Tuning an antibody against a thioredoxin family protein

An arginine on one loop of the target, a thioredoxin family protein from a Spirochaetales bacterium, sits amid tyrosines and aspartates from the antibody in the starting model. That antibody is an Fv, a pair of heavy-chain and light-chain variable domains. Every structure and outcome here is computed, so each verdict reflects a modelled interface and no laboratory measurement.

The target sequence: MESSALSEIRTWVDDNQLTLLVFTTPDCGVCNALKPKIEQLAEGHELLQVRYVDMEATPEIAGQYGVFAVPVYILSVQGREAIRFARYFGVHEIEDAVERYSSLLQDN

The starting antibody: VH: EVQLQQSGAELVKPGASVKISCKASGYTFTDYDMNWVKQSRGKSLEWIGYIYPSDGDTNYNQRFKGKATLTVDKSSSTAYIQLNSLTSEDSAVYYCARLHFRRDLGMDYWGQGTSVTVSS VL: DIVMTQTTSSLSASLGDRVTISCRASQDISDGLNWYQQKPDGTVKLLLYYTSRLQSGVPSRFSGSGSGTDYSLTISNLEPEDIATYYCQQLIDLPKTFGGGTKLEIK

This is the structural model for those sequences.
Amino acid sequence: MESSALSEIRTWVDDNQLTLLVFTTPDCGVCNALKPKIEQLAEGHELLQVRYVDMEATPEIAGQYGVFAVPVYILSVQGREAIRFARYFGVHEIEDAVERYSSLLQDN
Amino acid sequence: EVQLQQSGAELVKPGASVKISCKASGYTFTDYDMNWVKQSRGKSLEWIGYIYPSDGDTNYNQRFKGKATLTVDKSSSTAYIQLNSLTSEDSAVYYCARLHFRRDLGMDYWGQGTSVTVSS
Amino acid sequence: DIVMTQTTSSLSASLGDRVTISCRASQDISDGLNWYQQKPDGTVKLLLYYTSRLQSGVPSRFSGSGSGTDYSLTISNLEPEDIATYYCQQLIDLPKTFGGGTKLEIK
């Protein structure tokens, strides 16, 4: 069912240095408002890869990540979850985390 | 029918505390965050914070940390805000309002408001 | 904090009029804006979310528009029950701030 989709996501997290996995629904206003901000952030950080999970379409993937709300943003560094944003956060917190980890990964 | 019924008006002295209740009915209490909003004397609305009833997790606007404490009683489907060390600046109407955390369509149902008056 | 400004604090209009209420954000909020109606008795309800999406049960004479920093709520064909104060709220950063409100009165 969604085990191959979950496997694809896990492989993608493992294969990239900096990943942002985003849990959304189509009707979520905050999710939709943040999407262009996240896409702009990804344009400014070449290591950052972003993937969206629609919780209405694939609720089992959200369950495997322990995600109960939208939006949720999971930032992974070198295949390991570094920080997760859920329930109480602002767009600045995501931007700051991406900037910090992107700098660390690119730094000499 | 979704209802949020708040406790009645409070007249209190400076330095006291007050606890306002918000009893929910007509929906699954643990499926929604309960938000609290302050409105001073015909002024704008200020978001105070929310509580997630399932585990009691809270988040506060920094302006209200130390002033407000949010709690819930899941068995009675009731949310509470306690306001401490009251001053005249705390005189306001306080609203509870629910938010569906999976849809995030905004605060779709509000309580009727509870007036708090801090007398000098 | 993102500051939400409703420069018109009070607005008078006649029944049947088309009324527009403005809201400006101190930075780009990417359509992350809700509108609330507060009736004179204090009752509050959500009208619109994500700038232009109509909440269930809200009459279609209410509409929302805008982008970036500039947003508006339009009420076509004003009715007596539309006497209220209207607040915008941004959703993209904490704290989730409200505008100062625009009180709508009937001439």

Numbering runs sequentially along each chain. The arginine is target R87, and the heavy chain meets it along with target Y88, D27 and the stretch from F68 to V70. The light chain lies against the target helix spanning G29 to K37, and its third binding loop, CDR-L3, follows target Y88 to H92. Each mutant makes one replacement in the current lead, the best design so far, and is compared with it.

We begin with L to F at heavy-chain position 105, where the leucine in CDR-H3 rests against target D27. Predicted binding is essentially unchanged, and the starting design remains the current lead. Phenylalanine leans on the same aspartate, so the extra ring seems to fit without adding anything useful.

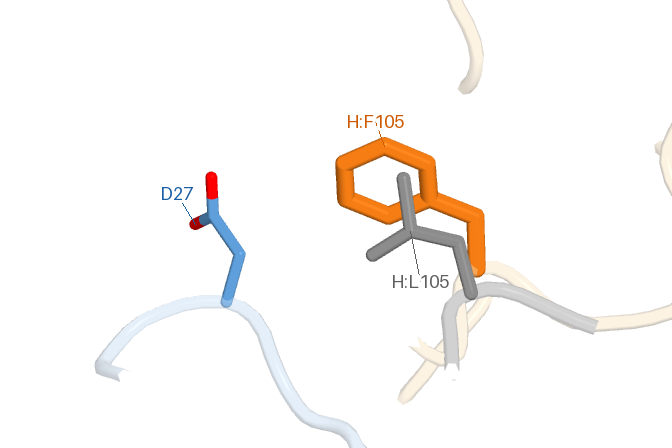
Heavy-chain L to F at position 105 beside target D27, with the old side chain gray, the new one orange and the target blue. Only one of the repeated predictions is pictured each time, with dashes for its possible hydrogen bonds; the text follows the consensus of the predictions, so the two can differ.

Another mutant changes that same neighbor of target D27, with L to K at heavy-chain position 105. This is predicted to weaken binding. Lysine does form a salt bridge with D27, while backbone hydrogen bonds shift elsewhere. Heavy-chain R103 and light-chain R53 already pair with that aspartate, so more positive charge may be poor compensation for losing a hydrophobic side chain.

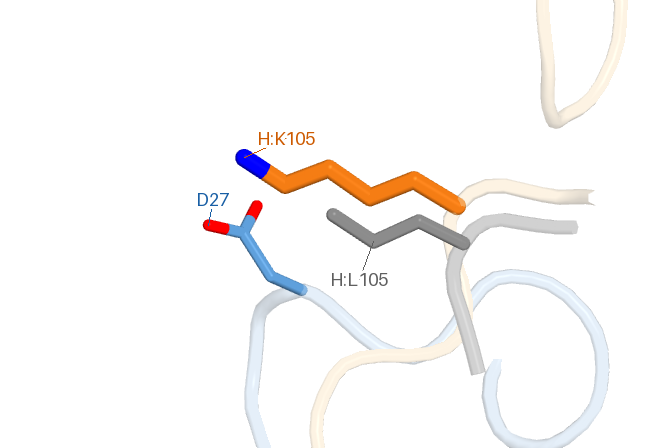
Heavy-chain L to K at position 105, with target D27.

In CDR-L3, L to I at light-chain position 94 reshapes a side chain that touches target Y88 and F89. The replacement is predicted to strengthen binding, and this mutant becomes the current lead. Isoleucine keeps those neighbors and also reaches target G90 and H92. Branching closer to the backbone probably suits the contour of this stretch.

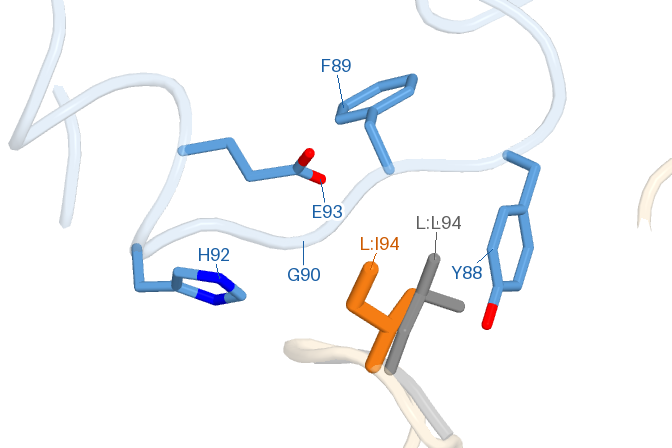
Light-chain L to I at position 94, with target Y88, F89, G90, H92 and E93.

G to A at light-chain position 32 adds a methyl group where the glycine only grazes target A33. Binding is predicted to weaken sharply. The alanine still makes little contact, but light-chain I92 picks up target A33 and V91 while heavy-chain L105 loses target D27. The contacts do not explain so large a drop, though the loop may need glycine's small size or flexibility.

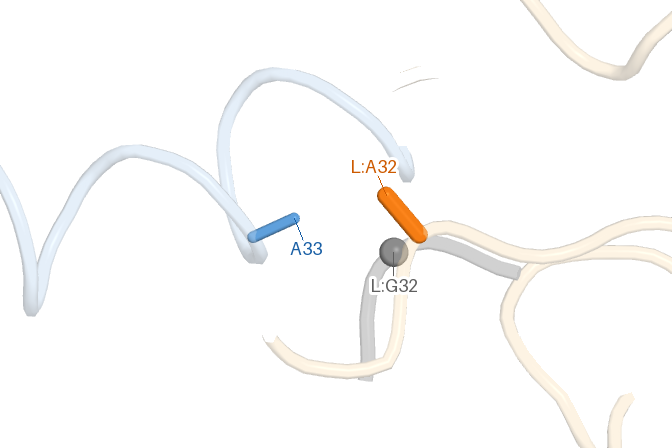
Light-chain G to A at position 32, with target A33.

Next comes I to T at light-chain position 92. The isoleucine lies against target L34, and its backbone hydrogen-bonds to that of target V91. This mutant is predicted to weaken binding greatly, and its placement on the target becomes uncertain. A smaller, polar side chain plausibly gives up the hydrophobic fit that steadies the backbone pairing.

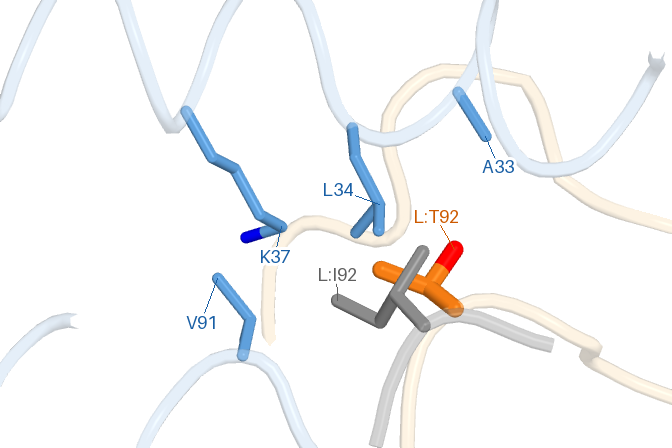
Light-chain I to T at position 92, with target A33, L34, K37 and V91.

Y to V at light-chain position 49 shortens a framework residue that brushes target D27. The replacement is predicted to weaken binding. Valine has no consistent contact with the target, and elsewhere heavy-chain R103 gains a salt bridge to target E56 while heavy-chain R102 leaves target F68. The tyrosine's reach and hydroxyl may be useful beside the aspartate.

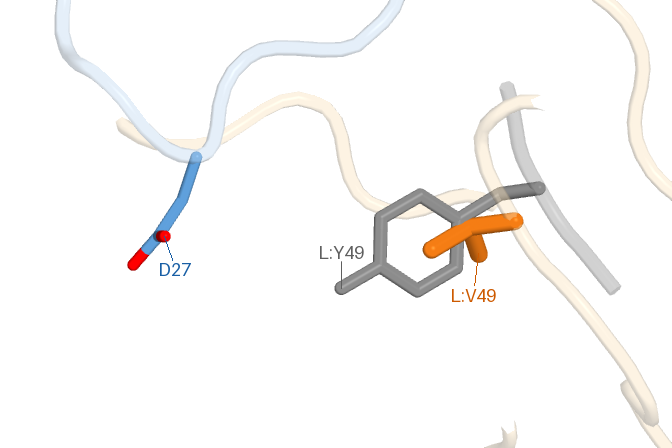
Light-chain Y to V at position 49, with target D27.

In CDR-L1, I to R at light-chain position 29 replaces a residue in only faint contact with target A33. A steep weakening of binding is predicted, with no reliable arrangement for the complex. This position commonly points inward and supports the loop, so a long, charged side chain may disturb the loop's shape.

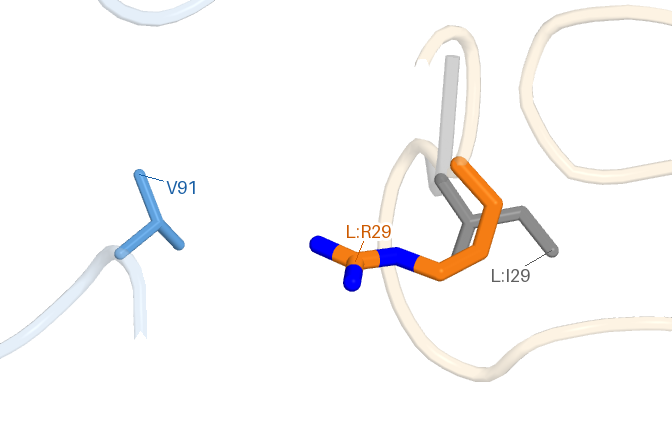
Light-chain I to R at position 29, laid onto the earlier design's pose, with target V91.

The leucine changed by L to Q at light-chain position 91 sits against target V30. Here the mutant is predicted to weaken binding severely. The model cannot settle how the proteins meet, so the reason is an inference: valine's side chain offers no hydrogen-bonding partner for a glutamine amide.

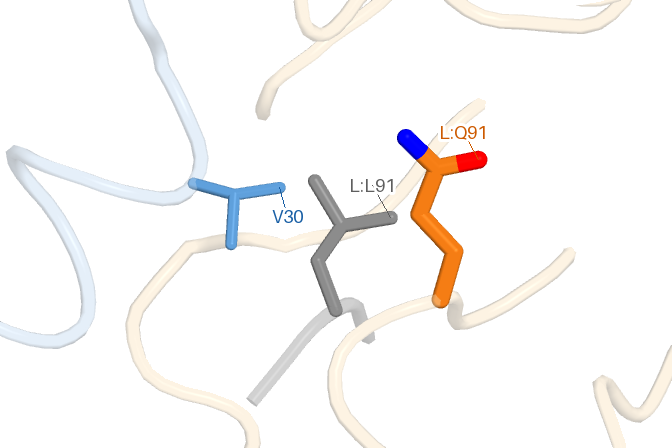
Light-chain L to Q at position 91, with target V30.

Y to W at light-chain position 50 enlarges a CDR-L2 ring that lies across target G29, N32 and A33. Predicted binding weakens by a wide margin, and the docking is no longer dependable. Small residues let a ring come close to this helix, perhaps so close that tryptophan cannot fit without displacing it.

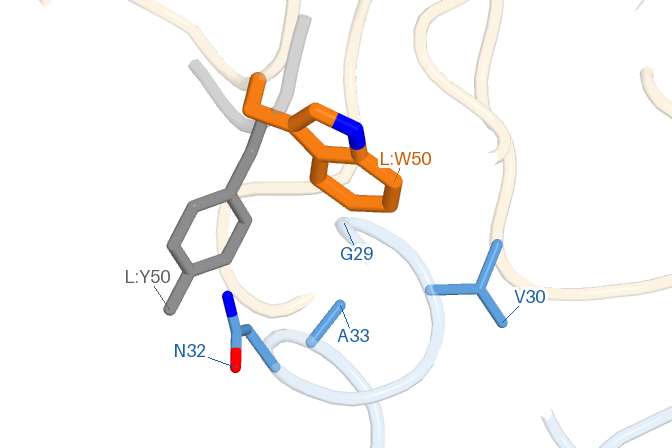
Light-chain Y to W at position 50, with target G29, V30, N32 and A33.

With D to W at heavy-chain position 33, we turn to a CDR-H1 aspartate that forms a salt bridge with target R87 in the current lead. This replacement is predicted to weaken binding. Tryptophan rests against the arginine, heavy-chain D55 and D57 take over the charge pairing, and heavy-chain R102 loses target F68. An aromatic face apparently serves less well here than a compact negative charge.

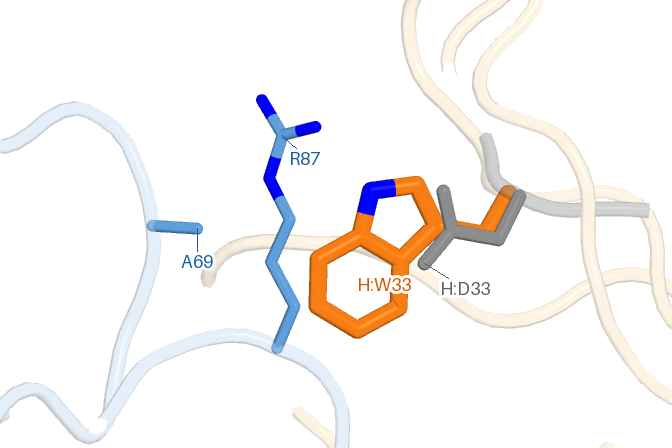
Heavy-chain D to W at position 33, with target A69 and R87.

I to V at light-chain position 94 trims the isoleucine that contacts target Y88, F89, G90 and H92. Predicted binding holds about level, so isoleucine stays. Valine loses H92 but keeps the rest, including G90. The early branch that both residues share therefore seems to matter more than reaching the histidine.

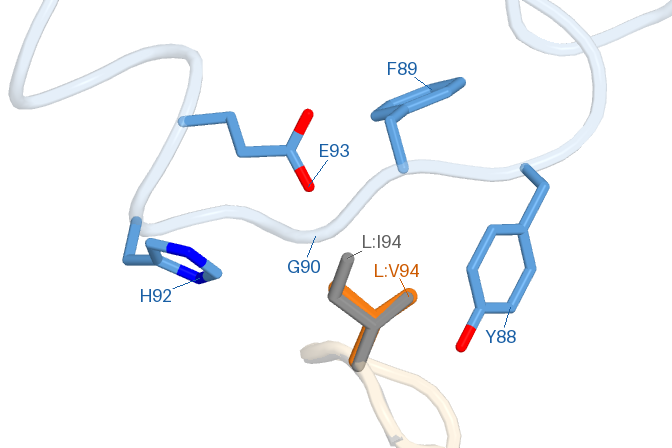
Light-chain I to V at position 94, with target Y88, F89, G90, H92 and E93.

Next door, D to R at light-chain position 93 reverses a charge. The aspartate nestles against target G90, V91 and H92, hydrogen-bonding to the V91 backbone and to H92. The mutant is predicted to weaken binding drastically, leaving the complex without a trustworthy geometry. Aspartate is well suited to accepting hydrogen bonds near the start of a helix, a job that a long donor like arginine probably cannot do.

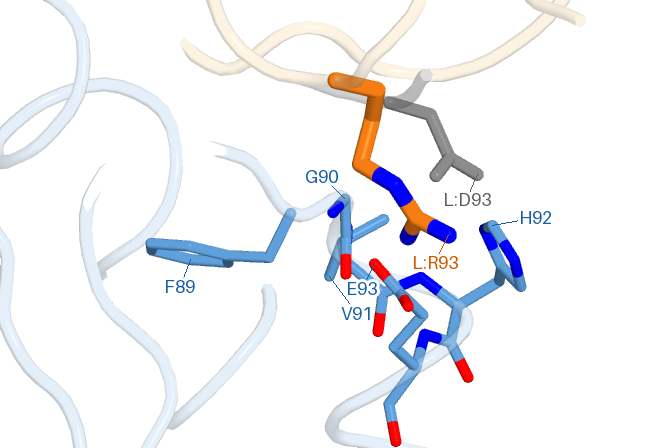
Light-chain D to R at position 93, laid onto the earlier design's pose, with target F89, G90, V91, H92 and E93.

R to D at heavy-chain position 102 makes the opposite swap, at an arginine lying against target F68. It is predicted to weaken binding substantially. The aspartate touches target A69 instead, and heavy-chain F101 loses both F68 and its backbone hydrogen bond to target V70. Heavy-chain Y50 also slips off target R87, suggesting that the replacement unsettles CDR-H3 and its surroundings.

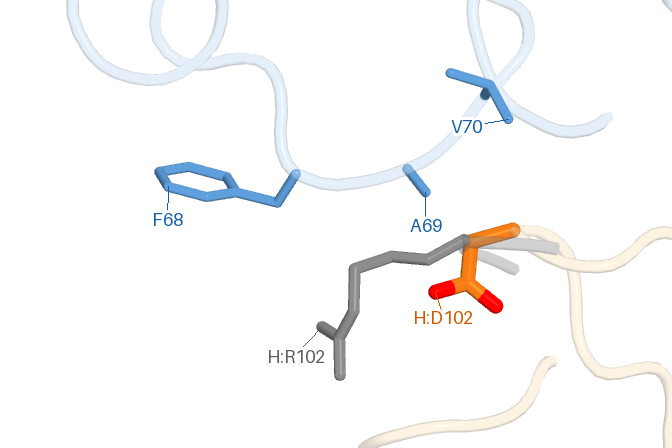
Heavy-chain R to D at position 102, with target F68, A69 and V70.

S to T at light-chain position 30 adds a methyl group to a serine touching target A33. Binding is predicted to strengthen, making this the current lead, with light-chain I94 carried along. Threonine hydrogen-bonds to the A33 backbone and fits against target P36 and K37. That closer fit to the helix appears to outweigh the loss of light-chain D28's salt bridge with K37.

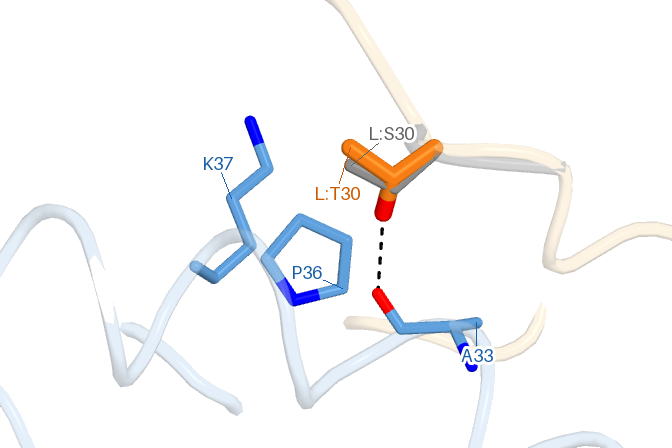
Light-chain S to T at position 30, with target A33, P36 and K37.

K to Y at light-chain position 96 replaces a lysine that skims target V30 and F89. The mutant is predicted to weaken binding. Yet tyrosine meets target Y88 and hydrogen-bonds to the F89 backbone, so the contacts leave the result unexplained. The ring may be awkward to accommodate where the antibody's chains meet.

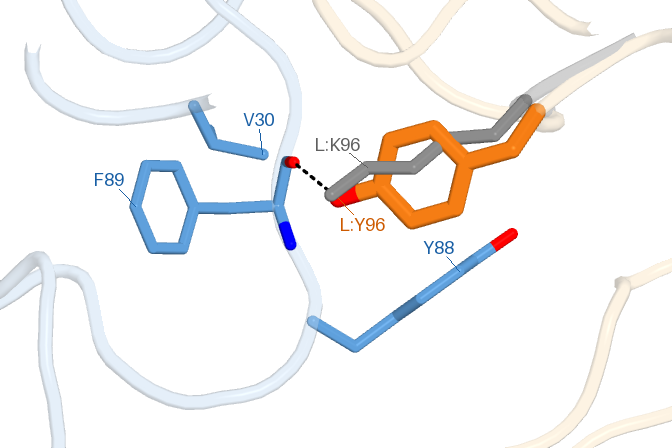
Light-chain K to Y at position 96, with target V30, Y88 and F89.

L to I at light-chain position 91 revisits the leucine against target V30. There is no appreciable change in predicted binding, and leucine is kept. Isoleucine maintains the V30 contact, although heavy-chain R102 loses target F68. Set beside the glutamine mutant, this suggests that hydrophobic character counts for more here than exact shape.

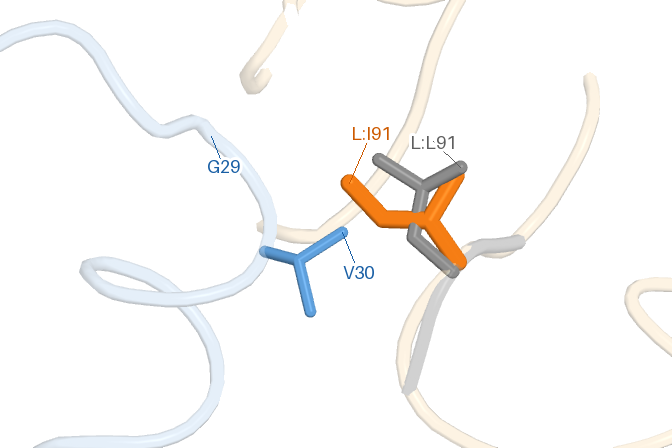
Light-chain L to I at position 91, with target G29 and V30.

I to L at light-chain position 94 restores the original residue, now alongside light-chain T30, in place of the isoleucine spanning target Y88, F89, G90 and H92. The reversal is predicted to weaken binding, so isoleucine remains. Leucine again misses G90 and H92, and a hydrogen bond gained between heavy-chain Y50 and the target R87 backbone does not make up the difference. Early branching appears to help in both backgrounds.

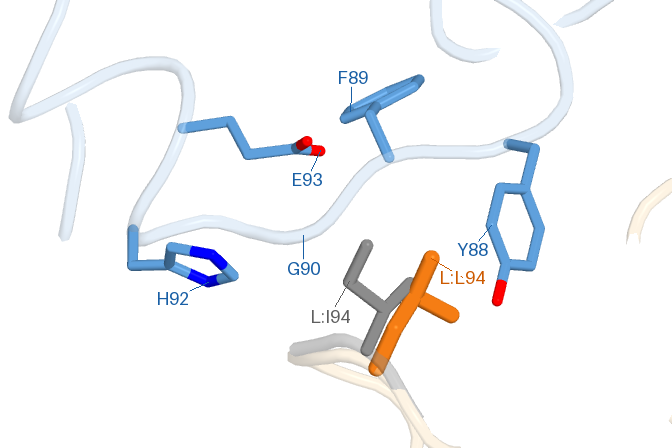
Light-chain I to L at position 94, with target Y88, F89, G90, H92 and E93.

The best design overall combines L to I at light-chain position 94 with S to T at light-chain position 30. It is predicted to bind far more strongly than the starting antibody, with a confidently modelled interface.

The final sequence: VH: EVQLQQSGAELVKPGASVKISCKASGYTFTDYDMNWVKQSRGKSLEWIGYIYPSDGDTNYNQRFKGKATLTVDKSSSTAYIQLNSLTSEDSAVYYCARLHFRRDLGMDYWGQGTSVTVSS VL: DIVMTQTTSSLSASLGDRVTISCRASQDITDGLNWYQQKPDGTVKLLLYYTSRLQSGVPSRFSGSGSGTDYSLTISNLEPEDIATYYCQQLIDIPKTFGGGTKLEIK

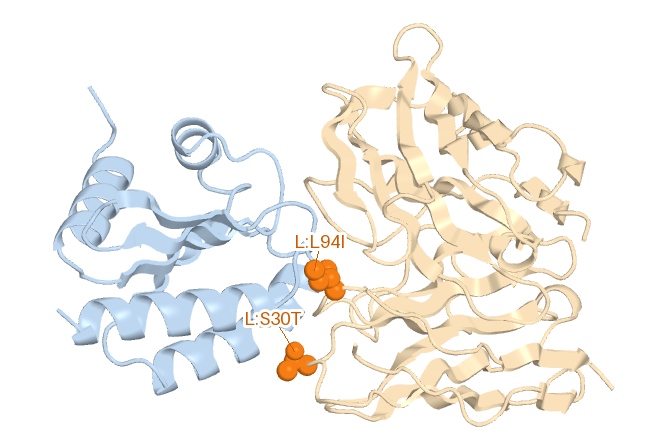
The whole final complex, with the target pale blue, the antibody pale orange and side chains that differ from the start as orange spheres.

For this target, the predictions favor a close fit from CDR-L3: leucine or isoleucine at light-chain position 91 against target V30, isoleucine at 92 against target L34, aspartate at 93 by target V91 and H92, and isoleucine or valine at 94 along target Y88 to G90. Along the target helix, they favor light-chain T30 and Y50, with light-chain I29 and G32 left intact.

Elsewhere, they favor heavy-chain D33 facing target R87, and heavy-chain R102 beside the F101 backbone pairing with target V70. Around target D27, they favor keeping light-chain Y49 and a hydrophobic residue at heavy-chain position 105. The changes to avoid are polar side chains at the hydrophobic positions, charge reversals at light-chain 93 or heavy-chain 102, and extra bulk at light-chain 32, 50 or 96. A new salt bridge or hydrogen bond alone is no assurance of stronger predicted binding.